Designing a minibinder against a bacterial ParB/Sulfiredoxin domain-containing protein

Target sequence: MIYKGFLYLDMFSIKIDNNIIKNINLLDIELLHPHEKVIVNKKEILKQNLKYKDNHVIISSIIVCEQSNTIIDGHHRYFALKELGLKKIPVTFINYFSEKIKTDSKNSYSKYDIIKNAKNGNLYEPKSTKHLIYCEEELDWFPITLISTLFNLKLN

Starting minibinder: MKPGVQVAKKDGKLLIVYIKDGKPQFLLVEDPKSLKKIFQKHFGSVDDDKDIKKIYNLFLKKINR

Predicted starting complex, target first:
């Protein structure tokens, strides 16, 4: 159901540093560089859920470093959508090197290491990396997935 | 466009905001339990993932303020 009167709505959003998000748009999926392998069963379940929708699916954006097109968050969605044949997917471009974004993984890979490996086609094992974003209104670190934006996509 | 999943209230009903053709549109959430189901579909299990639970609790806090 779609409402036309959006000017009269009480909207909620999450406050973060103004300099983190650079753009939110659809991008040619072939321009993106993953840095991490996926758990195959999780990806296949996601693909099945997406295939059984009508011509439209609602999906959250992939978080991507603006400077390098490295995927920061959303690898299962990326591989699922790629295997379904989508040419353009939803992306949130971020200033990945902002001090308000940090890595929190058990192996403590640097942002530079992540970009270098993605650029070279070297994928880390699943769940090797985790990214956090500082939430200004809570004064605390949250999973970077927090800043994903929902898109309604037409599947051809 | 503001970051993250956005929710609106209208006449006691919850609406989830999404982008279609570069414009915001709204999906009706019929009840609070439906909100949790939609959230988990897009982010992951609230009950099994402490990071996802943290995001969900923030979302609820903003809705119930």
């Amino acid at each position: 159901m779609i409402y036309k009167g959006f000017l009269y709505l009480d909207m909620f959003s999450i406050k973060i540093d103004n300099n983190i998000i650079k753009n939110i748009n659809l991008l040619d999926i072939e321009l993106l560089h993953p840095h991490e392998k996926v758990i195959v069963n999780k990806k296949e379940i996601l693909k099945q859920n997406l295939k059984y929708k009508d011509n439209h699916v609602i999906i959250s954006s992939i978080i991507v470093c603006e400077q390098s097109n490295t995927i920061i968050d959303g690898h299962h969605r990326y591989f699922a959508l790629k295997e379904l044949g989508l040419k353009k997917i939803p992306v949130t471009f971020i200033n990945y090197f902002s001090e308000k974004i940090k890595t929190d993984s058990k192996n403590s890979y640097s942002k530079y290491d992540i970009i270098k490996n993605a650029k070279n086609g070297n994928l880390y094992e699943p769940k090797s990396t985790k990214h956090l974003i500082y939430c200004e209104e809570e004064l605390d670190w949250f999973p970077i997935t927090l800043i994903s934006t929902l898109f309604n996509l037409k599947l051809n | 466009m503001k970051p993250g999943v956005q929710v609106a209230k209208k006449d006691g009903k919850l609406l989830i905001v999404y982008i279609k053709d570069g414009k915001p549109q709204f999906l009706l959430v019929e009840d609070p339990k439906s909100l949790k189901k939609i959230f988990q579909k897009h982010f992951g299990s609230v009950d099994d993932d402490k990071d996802i639970k943290k995001i969900y609790n923030l979302f609820l806090k903003k809705i119930n303020r």

Nothing here was tested at the bench: all structures and effects on binding are a model's predictions.

The first mutant, V5F/S45D, scored far above the starting design and became the parent sequence. Binder loop residue 5 kept its backbone hydrogen bond to target Ser148, added one to Leu146, and shifted its packing from Leu150 to Leu146. Binder Ser45 had held no steady contact, whereas Asp45 formed a salt bridge with target Arg77 and hydrogen bonds to His76 and the Gly74 backbone, despite the like charge of nearby Asp73. This mutant alone could not apportion the credit.

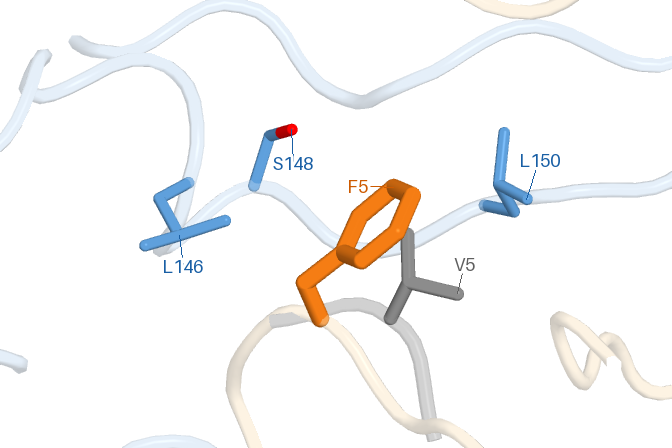
V5F near target Leu146, Ser148 and Leu150, with the old side chain gray, the new one orange and target residues blue. Dashes in these pictures mark polar contacts in a single prediction; some don't hold up in repeat predictions, and the text doesn't count them.

With K62L, in the binder's second helix, the modelled interaction got stronger. Lysine had touched target Phe12 and Ser13 and paired with Glu137; leucine lay against Ser13 and Ile14. Nonpolar packing beside Ile14 may have been worth more than the salt bridge. Leu62 joined the parent sequence.

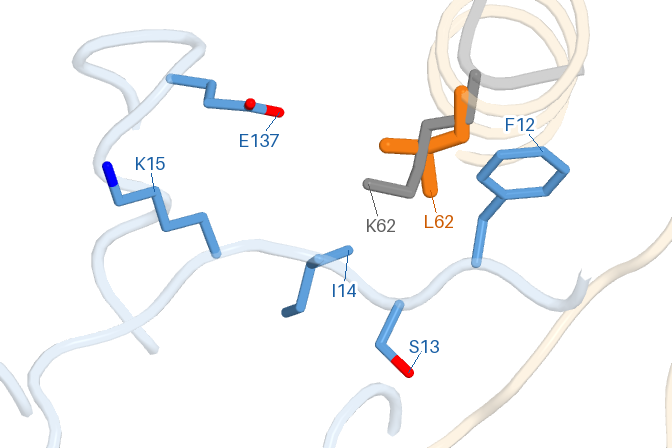
K62L beside target Phe12, Ser13, Ile14 and Glu137.

P3Y/Q6R scored level with the parent sequence and was not kept. In the binder's opening loop, Pro3 had touched target Ile21 and Ile24, while tyrosine reached only Ile24. Arg6 settled against target Met11, which glutamine had merely grazed. The small loss and gain may have cancelled.

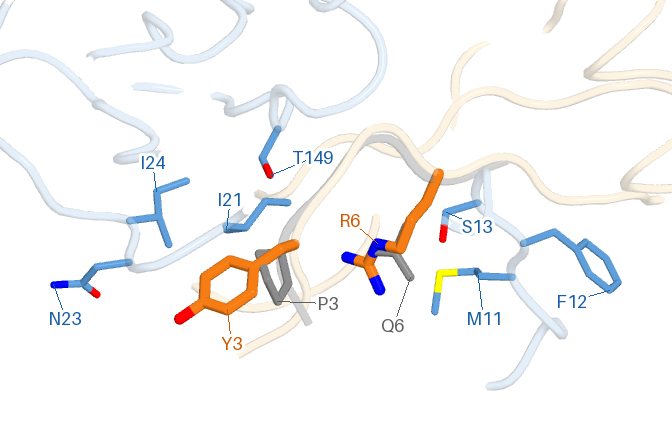
P3Y/Q6R near target Met11, Ser13, Ile21 and Ile24.

The reversion D45S scored far below the parent sequence and was rejected. The model could no longer place the binder reliably, so no new contacts could be read. Serine lacks the charge that had paired with target Arg77 beside His76, which suggested that binder Asp45 was an anchor and a major source of the first gain.

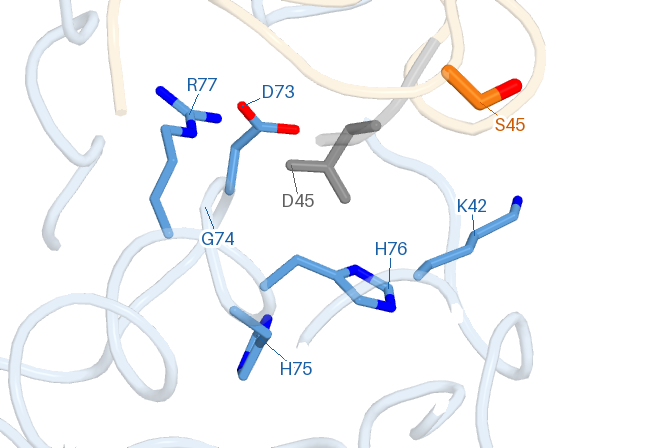
D45S laid onto the earlier design's pose, near target Asp73, His76 and Arg77.

Y18E/F39L left the modelled interaction about unchanged, and the parent sequence stayed. On the binder's second strand, Tyr18 had rested against target Ile58, Leu150 and Asn152; glutamate only brushed Leu150. In its first helix, Leu39 lost phenylalanine's faint contact with target Thr145 and Leu146. The contacts did not explain why this cost so little.

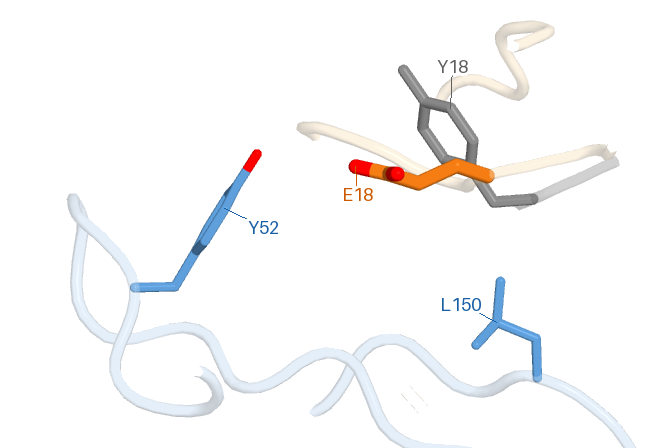
Y18E near target Tyr52 and Leu150, with the old binder laid onto the new pose.

F5T/D45S scored below the parent sequence and was dropped. Binder Thr5 only skimmed the target, without Phe5's backbone bonds to Leu146 and Ser148, and binder Ser45 found no lasting partner. The backbone bond from binder His42 to target Ser60 also disappeared. Since D45S alone had done even more harm, threonine could not be blamed on this evidence.

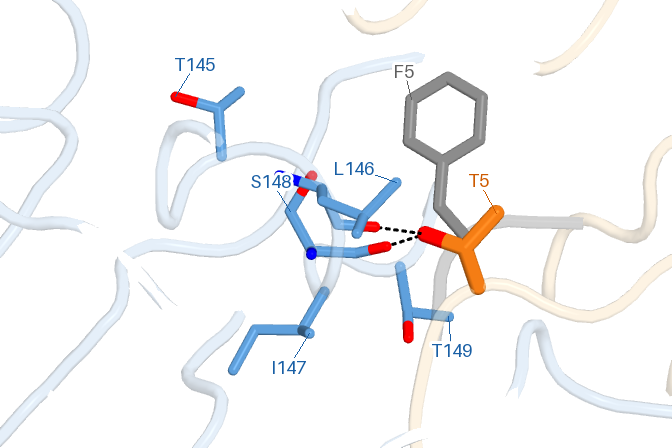
F5T near target Leu146, Ser148 and Thr149.

The modelled interaction got weaker with K54T/K61Y, so both lysines stayed in the binder's second helix. Lys54 had paired with target Asp140 and hydrogen-bonded to the Trp141 backbone; threonine retained only the packing on Phe142. Tyr61 still touched target Glu138 but could not form a salt bridge. This acidic stretch probably favored positive partners, though the two replacements were not separated.

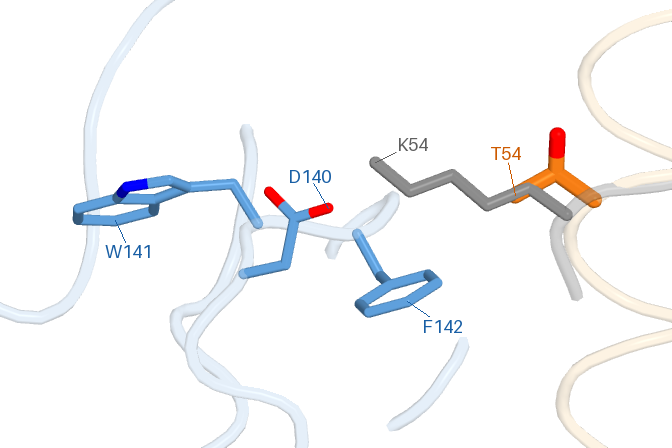
K54T beside target Asp140, Trp141 and Phe142.

P3A/K20D scored about the same as the parent sequence and was set aside. Binder Ala3 held on to target Ile21 but not Ile24. On the binder's second strand, Asp20 touched target Asn152 as lysine had, and added a hydrogen bond. A neutral amide can plausibly accept either charge beside it.

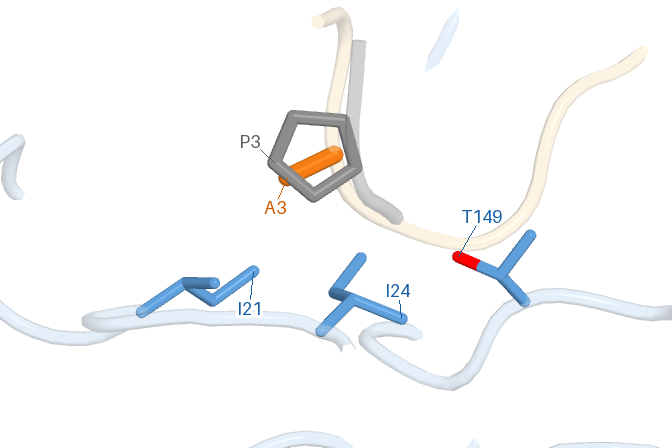
P3A near target Ile21, Ile24 and Thr149.

K41F, in the binder's first helix, made no real difference to the modelled interaction and was not adopted. Lysine had leaned on target Asn49 and Tyr52, and phenylalanine leaned on Ile45 and Asn49. It apparently traded one modest contact for another.

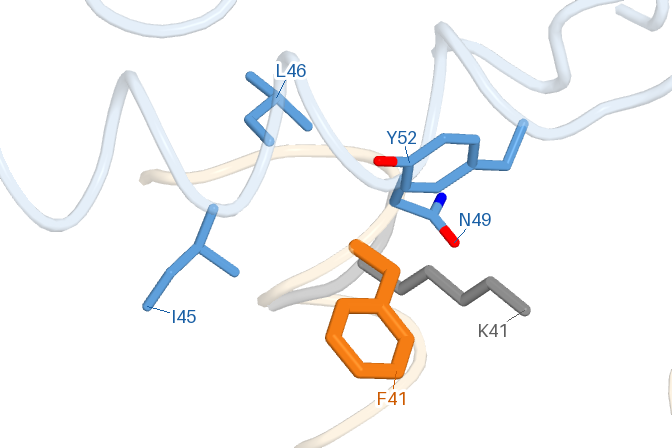
K41F beside target Ile45, Asn49 and Tyr52.

P24I/D51F scored below the parent sequence and was discarded. On the binder's third strand, isoleucine touched target Met11 just as proline had. In the second helix, Phe51 kept the contact with target Pro143 and added Leu132, but gave up aspartate's salt bridge to Lys130. That lost pair was the likelier cause, although stripping proline from the strand could also have mattered.

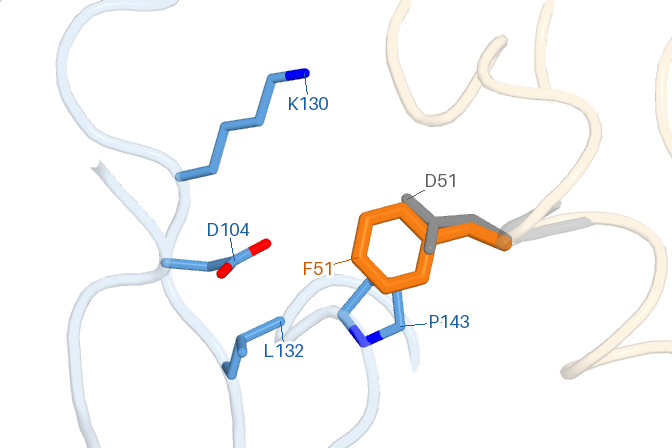
D51F near target Lys130, Leu132 and Pro143.

With H42T the modelled interaction held roughly steady, and the parent sequence was retained. In the binder's first helix, His42 had packed against target Ile58 and hydrogen-bonded to the backbones of Ile58 and Ser60. The shorter threonine made only glancing contacts there. New contacts elsewhere, such as binder Phe5 with target Leu150, may have compensated.

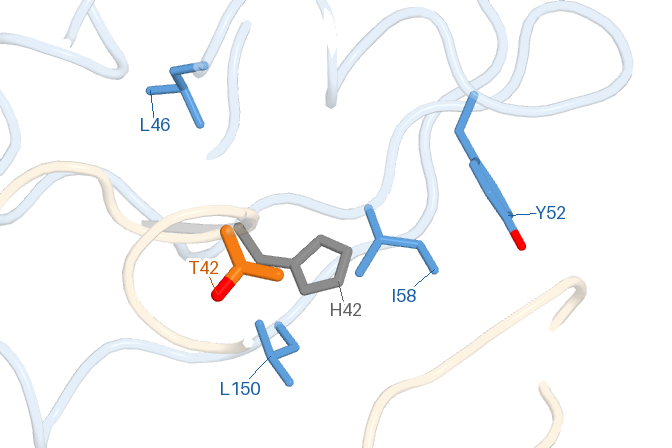
H42T near target Leu46, Ile58 and Leu150.

K41V/G44T also scored level and went no further. Binder Val41 kept target Asn49 and lost Tyr52. In the following loop, Gly44's backbone hydrogen bond to target His76 gave way to threonine packing against Leu46 and His76. Position 41 again seemed to have little need of its charge.

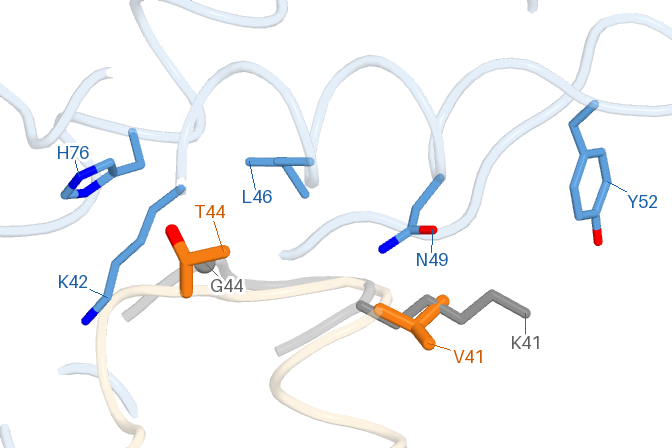
K41V/G44T near target Leu46, Asn49, Tyr52 and His76.

For L58D, the modelled interaction got much weaker, and leucine stayed. From the binder's second helix, Leu58 had nestled among target Ile14, Glu138 and Phe142; with aspartate, no trustworthy binding arrangement emerged. A carboxylate there would presumably be partly buried against nonpolar groups and repelled by Glu138.

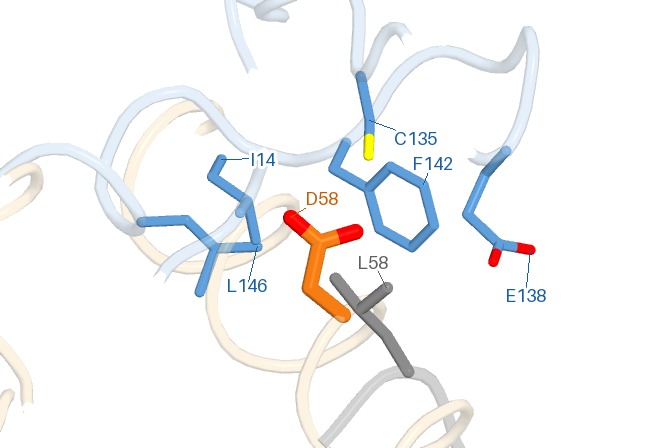
L58D laid onto the earlier design's pose, near target Ile14, Glu138 and Phe142.

L15F scored on a par with the parent sequence and was not carried forward. On the binder's second strand, Leu15 had scarcely reached target Leu9, and phenylalanine made no consistent contact. The position seemed too peripheral for extra bulk to help.

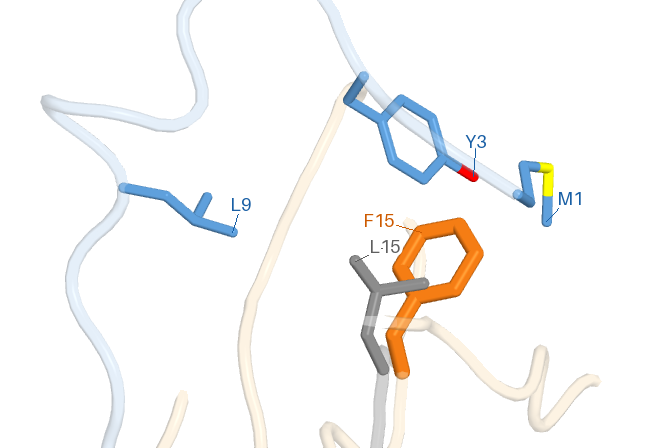
L15F near target Met1, Tyr3 and Leu9.

R65Q, at the binder's C-terminus, left the modelled interaction much as it was, so arginine remained. Its salt bridge to target Glu137 was exchanged for glutamine packing against Phe12. As with K62L, giving up a pairing with Glu137 did no evident harm.

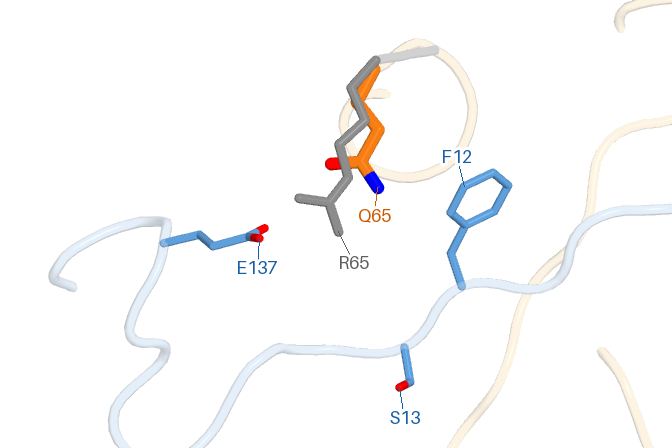
R65Q near target Phe12, Ser13 and Glu137.

F5T on its own made the modelled interaction stronger and was kept. Binder Thr5 lost the ring's packing on target Leu146, but preserved the backbone bonds to Leu146 and Ser148 and added side-chain hydrogen bonds to both backbones. Binder Met1 and Lys2 engaged target Thr149, and binder Gly4 bonded to target Ile147, while binder Ile19 lost its hold on target Leu150 through Asn152. A small hydroxyl-bearing residue seemed to suit this exposed backbone, provided Asp45 was present; the earlier F5T/D45S had probably suffered from losing the aspartate.

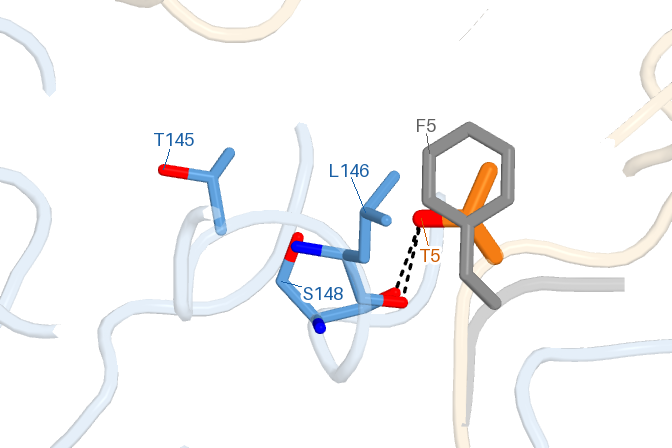
F5T beside target Thr145, Leu146 and Ser148.

That mutant was the best overall. It carried V5T/S45D/K62L relative to the starting design and scored far above it, with a confidently predicted interface.

Final sequence: MKPGTQVAKKDGKLLIVYIKDGKPQFLLVEDPKSLKKIFQKHFGDVDDDKDIKKIYNLFLKLINR

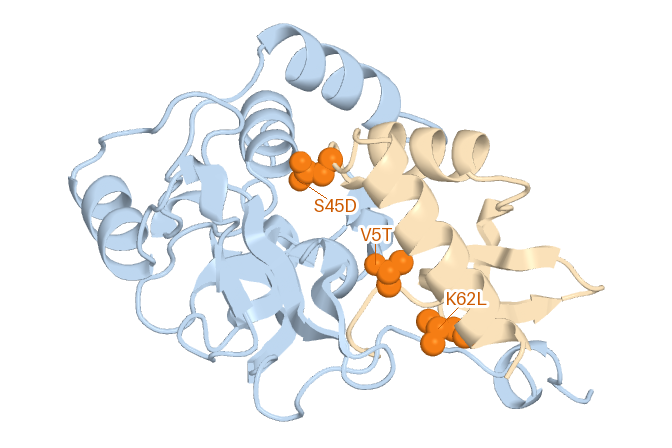
The whole final complex, with the target pale blue, the binder pale orange and side chains that differ from the start as orange spheres.

For this target, the predictions favored two anchors above all: an aspartate at binder position 45 facing target Arg77, and a nonpolar leucine at binder position 58 against target Ile14 and Phe142. They also favored threonine at binder position 5, bonding to the target backbone at Leu146 and Ser148, and leucine at binder position 62, near target Ser13. On the evidence of double mutants only, they preferred complementary charges along the second helix, with binder Asp51, Lys54 and Lys61 meeting target Lys130, Asp140 and Glu138.

Binder positions 3, 6, 15, 18, 20, 39, 41, 42, 44 and 65 tolerated the replacements tried, without predicted gain. The changes to avoid were removing the charge at 45, putting an acid at 58 and, less certainly, exchanging the salt bridges at 51, 54 and 61 for packing alone.